The target is a BTB domain-containing protein from Triticinae, possibly a single domain of it.

Target sequence: MQPAVFRALLHFIYTDSLPGGEDEDTEMAQLLLVAADRYAMERLKLVCQSILCKDLNVDTVATTLALADQHNCDELKDGCLEFIEISDTNAMDDVVATQGFKDLKVTCPSLIVDALEKRRKFRKA

Starting minibinder sequence: SEEARAERRFRLTERILRMMAEELSPEEMLEALKEAREVLEEIAPGESSEEARRLERLIDEVEEKVERRQ

Backbone model:
């Protein structure tokens, strides 16, 4: 666990807030989500999901989708799938080009299938 | 109650530190304890509340145990 992640965990336990508040960057929020799940910190886990959902973009959505699936974050997972579903062609090209998407194709191809099927249905409607 | 909330905070911190001690090298664990002391000073600067003293004692106990293993 990175020192900054542990520091934020302990800060949250004793102050009920993060050092950066709701403005934590995406990478930190992802690491904190993993730690919150590991240590059964449900309130922090919900806070991290909220931050990640607010900050979704083409550069982060695939990695966040993978984490949401791995850590049983159903609402965040649905948010990631919806982001992909409604993305235009240019945004989707950017998503596919990310390392997060390439990694997801190897580790959990069924999530890719689910996302593309939802997108196909949305585009036909 | 505040006593119950303080106990839950302490037990959670203790559990996290115990799990970390099982996963980290002694050097990594000592660095983590340094971070814990910094947080303690940040949230209770110069003040010696009962909760702050309890957390400090926990950190000291964990540090001593780690040093014995080196």
């Amino acid at each position: 666990m990175q020192p900054a992640v542990f520091r934020a965990l302990l800060h949250f336990i004793y102050t009920d807030s993060l050092p950066g508040g709701e403005d934590e960057d995406t990478e930190m929020a992802q690491l904190l989500l993993v730690a919150a799940d590991r240590y059964a910190m449900e309130r922090l886990k919900l806070v991290c999901q909220s931050i990640l959902c607010k900050d979704l973009n083409v550069d982060t959505v695939a990695t966040t989708l993978a984490l949401a699936d791995q850590h049983n974050c159903d609402e965040l997972k649905d948010g990631c799938l919806e982001f992909i579903e409604i993305s235009d062609t240019n945004a989707m090209d950017d998503v596919v080009a990310t390392q997060g998407f390439k990694d997801l194709k190897v580790t959990c191809p069924s999530l890719i299938v689910d996302a593309l099927e939802k997108r196909r249905k949305f585009r036909k409607a | 109650s505040e006593e119950a909330r303080a106990e839950r905070r302490f037990r959670l911190t203790e559990r996290i530190l115990r799990m970390m001690a099982e996963e980290l090298s002694p050097e990594e664990m000592l660095e983590a304890l340094k971070e814990a002391r910094e947080v303690l000073e940040e949230i209770a600067p110069g003040e010696s509340s009962e909760e702050a003293r309890r957390l400090e004692r926990l950190i000291d106990e964990v540090e001593e145990k780690v040093e014995r293993r080196q």

All structures and outcomes here are computed predictions about the binding interface, not measurements.

## Design 1

The binder carrying Arg9Ile/Phe10Lys/Glu23Phe is predicted to bind far worse than the starting design. All three sites lie in helix 1, where Arg9 rests against target Ile13 and Tyr14, Phe10 grazes that tyrosine, and Glu23 forms a salt bridge with target Arg38. Phenylalanine cannot make that bridge, but no reliable pose emerges to show what matters most.

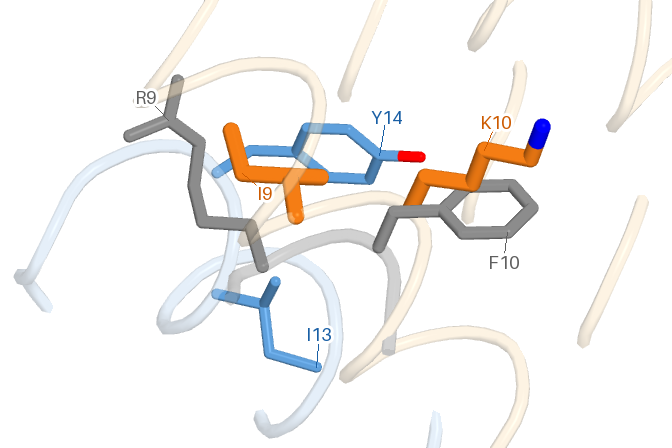
Arg9Ile and Phe10Lys beside target Ile13 and Tyr14, with old side chains gray, new ones orange and target residues blue. Throughout, dashed lines are the polar contacts of just the one model drawn; only those that persist from model to model count as bonds in the text.

## Design 2

The Arg9His/Phe10Trp/Glu35Arg variant is predicted to bind about as tightly as the starting design, which stays in place. His9 keeps the packing and adds a hydrogen bond to the backbone of target Ile13, while Trp10 remains peripheral. In helix 2, Arg35 gives up a salt bridge to target Arg7 but lies against it and Pro3. Gain and loss may cancel.

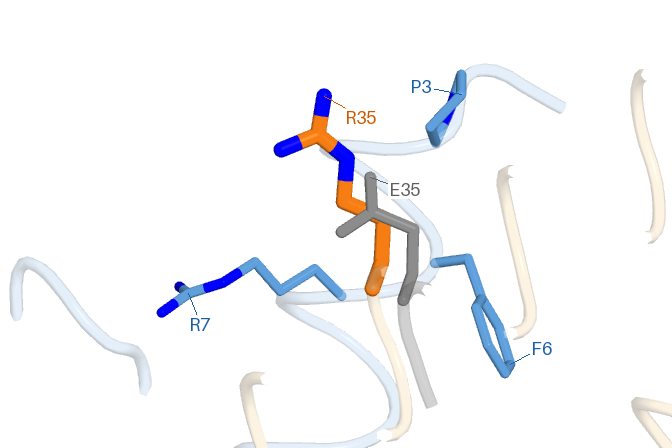
Glu35Arg with target Pro3, Phe6 and Arg7.

## Design 3

Glu23Thr/Glu38Asp/Ile43Val appears, in the model, highly unfavorable to binding. Originally, Glu23 and Glu38 pair with target Arg38 and Arg7 respectively, and Ile43 covers target Tyr14 and Thr15. Every substitution shortens a side chain, so lost reach is a plausible cause, although the variant has no dependable pose to inspect.

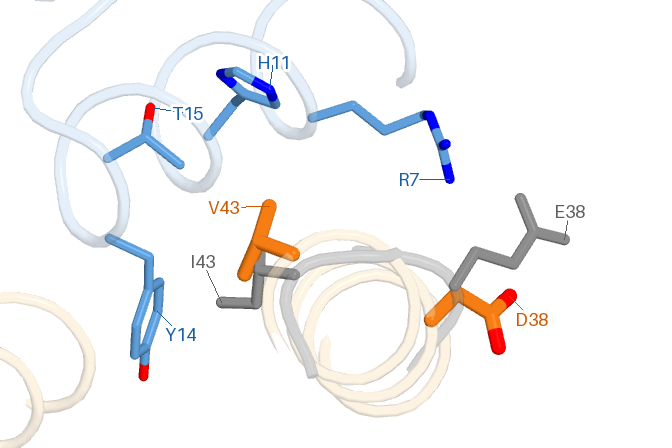
Ile43Val and Glu38Asp with target Arg7, His11, Tyr14 and Thr15.

## Design 4

Predicted affinity for Arg9Leu/Ile16Arg is severely compromised. Arg9 again leaves target Ile13 and Tyr14, and a charge replaces Ile16, which sits against target Phe6 and Tyr39. Burying arginine there would probably be costly, but the complex cannot be modelled with confidence.

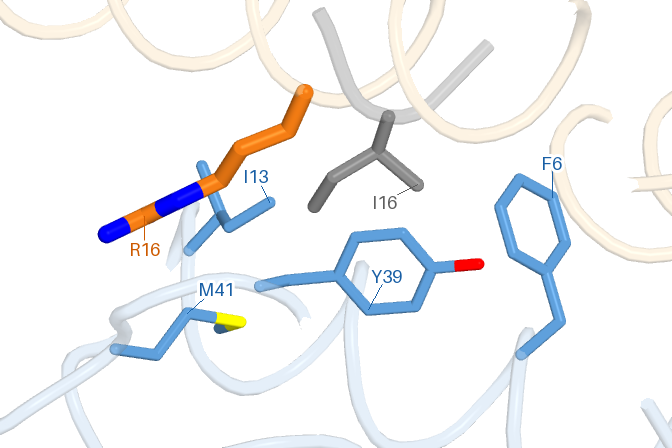
Ile16Arg among target Phe6, Ile13, Tyr39 and Met41.

## Design 5

With Arg9Trp/Phe10Asn/Glu38Asn, the binder falls far below the starting design in predicted binding. Trp9 extends its packing to target Leu10, but neither asparagine holds a contact, so the bridge from position 38 to target Arg7 disappears. Binder Leu12, Thr13 and Ile16 also lose hydrophobic contacts, suggesting that helix 1 sits less well.

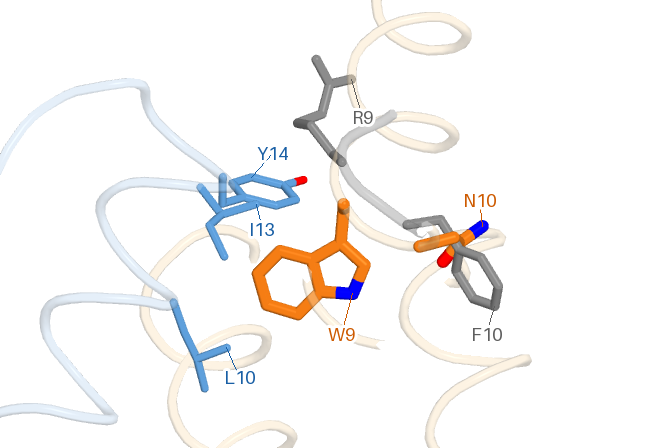
Arg9Trp and Phe10Asn beside target Leu10, Ile13 and Tyr14.

## Design 6

The Glu35Lys/Glu42Asp/Leu55Asp variant is expected to bind much less tightly than the starting design, and yields no trustworthy pose. Lysine replaces a partner of target Arg7, and Glu42 only skims target His11 to begin with. Since position 35 accepts a positive charge in design 2, suspicion falls more on helix 3, where aspartate replaces a leucine lying against target Tyr14.

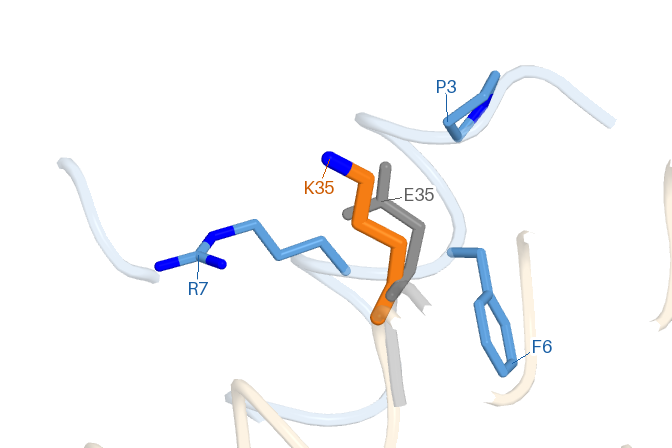
Glu35Lys with target Pro3, Phe6 and Arg7.

## Design 7

Phe10Glu/Met19Trp/Leu55Ala seems unfavorable to predicted binding. Glu10 stays at the margin, and Trp19 lies on target Tyr39 just as methionine does. Ala55, however, hardly reaches target Tyr14, and binder Glu35 leaves target Pro3. Thinner cover for Tyr14 may contribute, even though binder Leu40 now meets it.

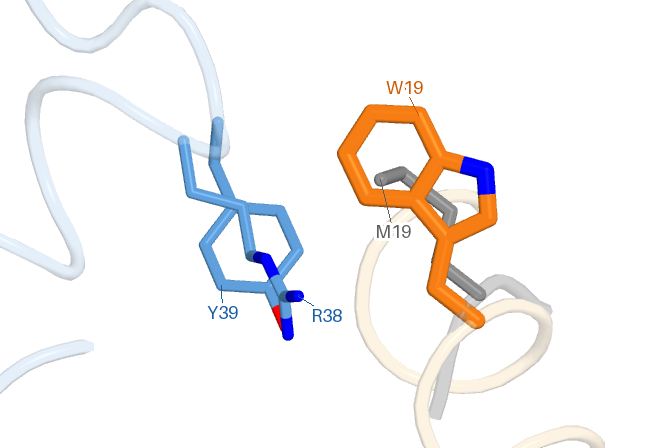
Met19Trp beside target Arg38 and Tyr39.

## Design 8

Predicted affinity for Thr13Ala/Ala32Ile is improved, and both substitutions are carried forward in the best design so far. In helix 1, Ala13 surrenders threonine's hydrogen bond to target Tyr14 and its packing on Leu10, leaving only light contact. In helix 2, Ile32 reaches target Pro3 as well as Phe6. The larger side chain may fill hydrophobic space, or the smaller may relieve crowding; this pair cannot separate the two.

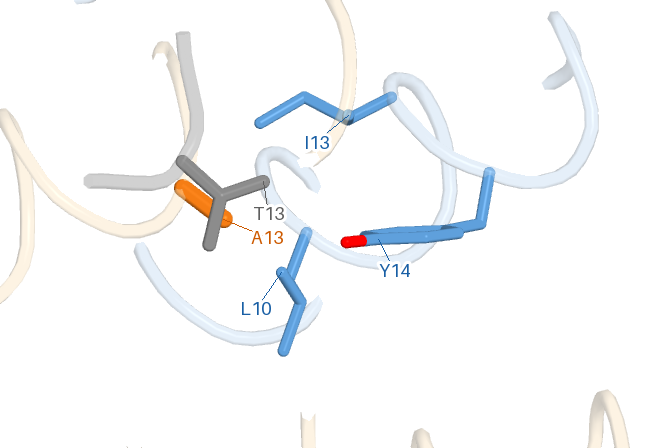
Thr13Ala with target Leu10, Ile13 and Tyr14.

## Design 9

The binder carrying Leu12Lys/Glu51Gln roughly matches the best design so far in modelled binding and is not kept. Lys12 holds target Ile13 but releases Met41, and Gln51 in helix 3 loses its hold on target Tyr14. Neighbors may compensate: binder Ile16 trades target Phe6 for Met41, and Glu23 gains a hydrogen bond to target Tyr39.

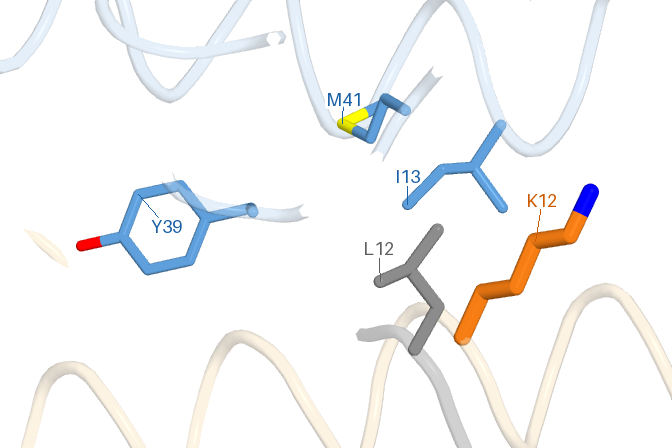
Leu12Lys with target Ile13, Tyr39 and Met41.

## Design 10

The Leu24Trp/Ile32Phe/Glu35Tyr variant is predicted to bind much less tightly than the best design so far. Loop residue 24, previously just brushing target Met1, now meets Phe6 and hydrogen-bonds to Tyr39. Phe32 exchanges target Pro3 for Leu10, and Tyr35 forfeits the bridge to target Arg7. Binder Arg9 and Leu12 both leave target Ile13, so the added rings may push helix 1 out of place.

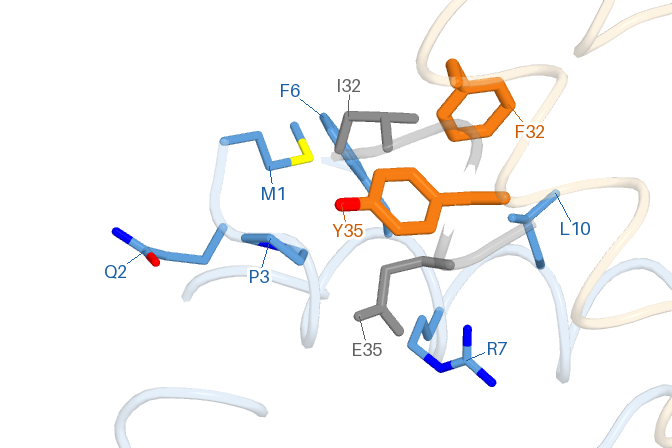
Glu35Tyr and Ile32Phe near target Pro3, Phe6, Arg7 and Leu10.

## Design 11

Met20Tyr/Glu31Met appears inconsequential for predicted binding and is not adopted. In helix 1, Tyr20 keeps target Phe6 while swapping Met1 for Tyr39. In helix 2, Met31 touches target Pro3 more lightly than glutamate does. Position 20 apparently has room for either a flexible hydrophobic chain or a ring.

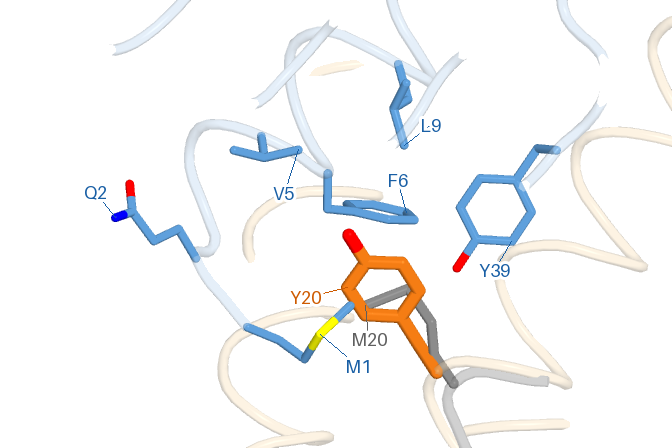
Met20Tyr with target Met1, Phe6, Leu9 and Tyr39.

## Design 12

Computed affinity for Ala36Gln/Glu38Gln/Glu42Gln is sharply reduced. In the best design so far, both glutamates bridge to target Arg7; neither neutral replacement keeps a steady contact. Gln36 meets target Leu10 instead of Phe6, and the pose shifts, with binder Leu17 also leaving Phe6. Lost charge pairing and crowding at a small residue's site could both contribute.

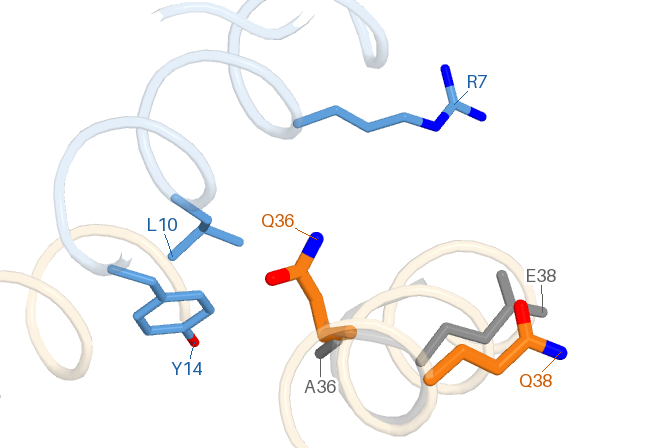
Ala36Gln and Glu38Gln with target Arg7, Leu10 and Tyr14, the old binder overlaid on the new pose.

## Design 13

With Arg15Glu/Met19Asp/Glu47Val, the binder is predicted to outperform the best design so far, and all three substitutions are retained. Glu15 lies against target Tyr39 in place of arginine's hydrogen bond to its backbone. Asp19 preserves methionine's packing on that tyrosine, hydrogen-bonds to it and forms a salt bridge with target Arg38. Loop residue 47 goes from no stable contact to grazing target Tyr14. Better charge matching near target Arg38 is a likely explanation, though no substitution is tested alone.

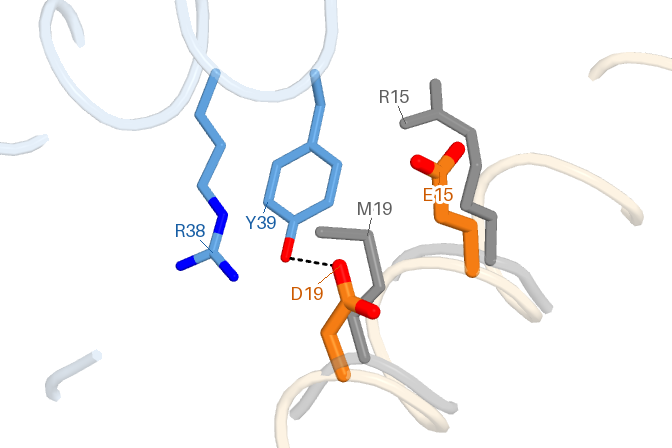
Met19Asp and Arg15Glu beside target Arg38 and Tyr39.

## Design 14

The Phe10Leu/Ile16Val/Glu42Arg variant is predicted to bind less tightly than the best design so far. Leu10 remains peripheral, and Val16 adds target Leu9 and Leu10 to Phe6 and Tyr39. Yet binder Leu17 and Ile32 both lose target Phe6, and Arg42 abandons the bridge to target Arg7. Disturbed packing and charge repulsion may outweigh valine's new contacts.

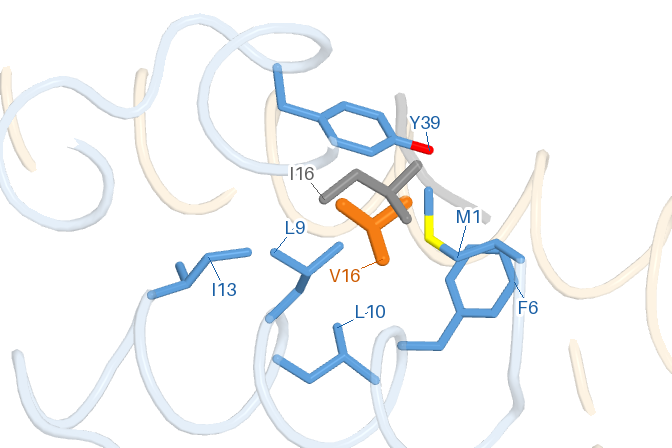
Ile16Val among target Phe6, Leu9, Leu10 and Tyr39.

## Design 15

Glu38Asp/Val39Pro seems, by computation, unfavorable to binding. The shorter Asp38 scarcely reaches target Arg7, losing the salt bridge. Pro39 keeps that arginine but drops valine's contacts with target Leu10 and His11. Proline also lacks a backbone amide hydrogen and may distort helix 2.

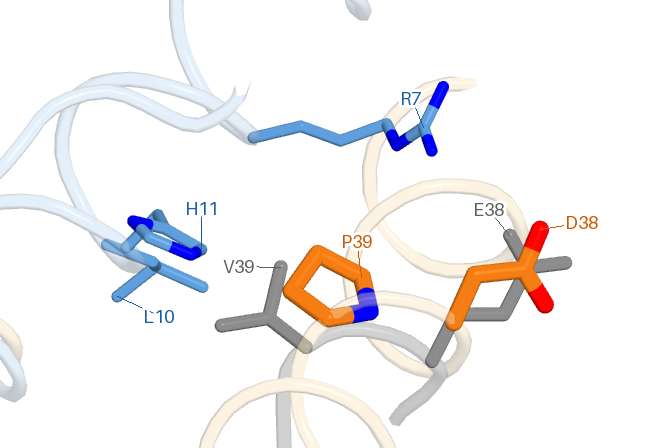
Val39Pro and Glu38Asp with target Arg7, Leu10 and His11.

## Design 16

Predicted affinity for Leu17Phe/Ile32Leu/Glu42Asp is essentially unaltered, so these substitutions are left behind. Phe17 adds target Leu10 to its contact with Phe6, while Leu32 keeps Phe6 but loses Pro3. Asp42 no longer bridges to target Arg7. The new packing may offset these losses, or that bridge may be dispensable while binder Glu35 and Glu38 remain.

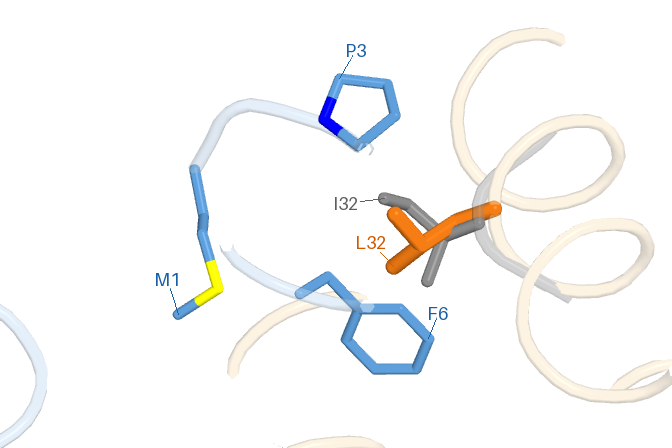
Ile32Leu with target Met1, Pro3 and Phe6.

## The overall best design

Design 13 is the best overall, carrying Thr13Ala/Arg15Glu/Met19Asp/Ala32Ile/Glu47Val. It is predicted to bind far better than the starting design, with a confidently modelled interface.

Final sequence: SEEARAERRFRLAEEILRDMAEELSPEEMLEILKEAREVLEEIAPGVSSEEARRLERLIDEVEEKVERRQ

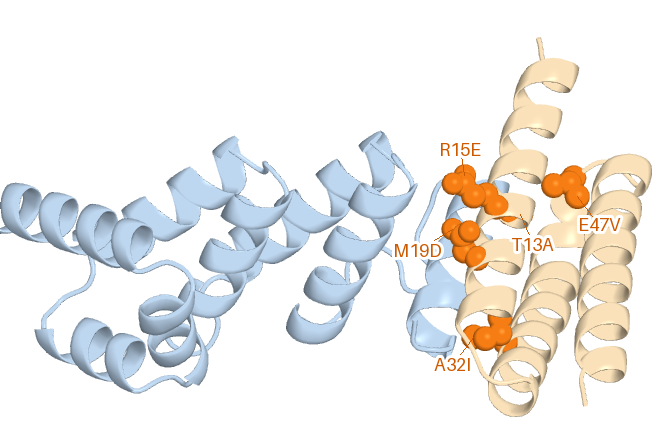
The whole final complex, with the target pale blue, the binder pale orange and side chains that differ from the start as orange spheres.

## What this target wants

The predictions favor hydrophobic cover for target Phe6 from binder Ile16, Leu17, Met20, Ile32 and a small Ala36, with Val39 against target Leu10. Positions 17, 20 and 32 tolerate some alternative hydrophobic side chains. Around target Ile13 and Tyr14, the favored packing comes from binder Arg9, Leu12, Ile43 and Leu55, with alanine at position 13.

They also favor acids facing the target's arginines: binder Asp19 and Glu23 at target Arg38, alongside Glu15 on target Tyr39, and binder Glu35, Glu38 and Glu42 at target Arg7. Every design replacing Glu23 or Glu38 fares worse, whereas positions 35 and 42 are sometimes forgiving.

Because substitutions always come in groups, the cautions are inferences. The predictions argue against a charge at position 16, a small or charged residue at 55, proline at 39, enlarging position 36, and crowding several aromatic rings around target Phe6.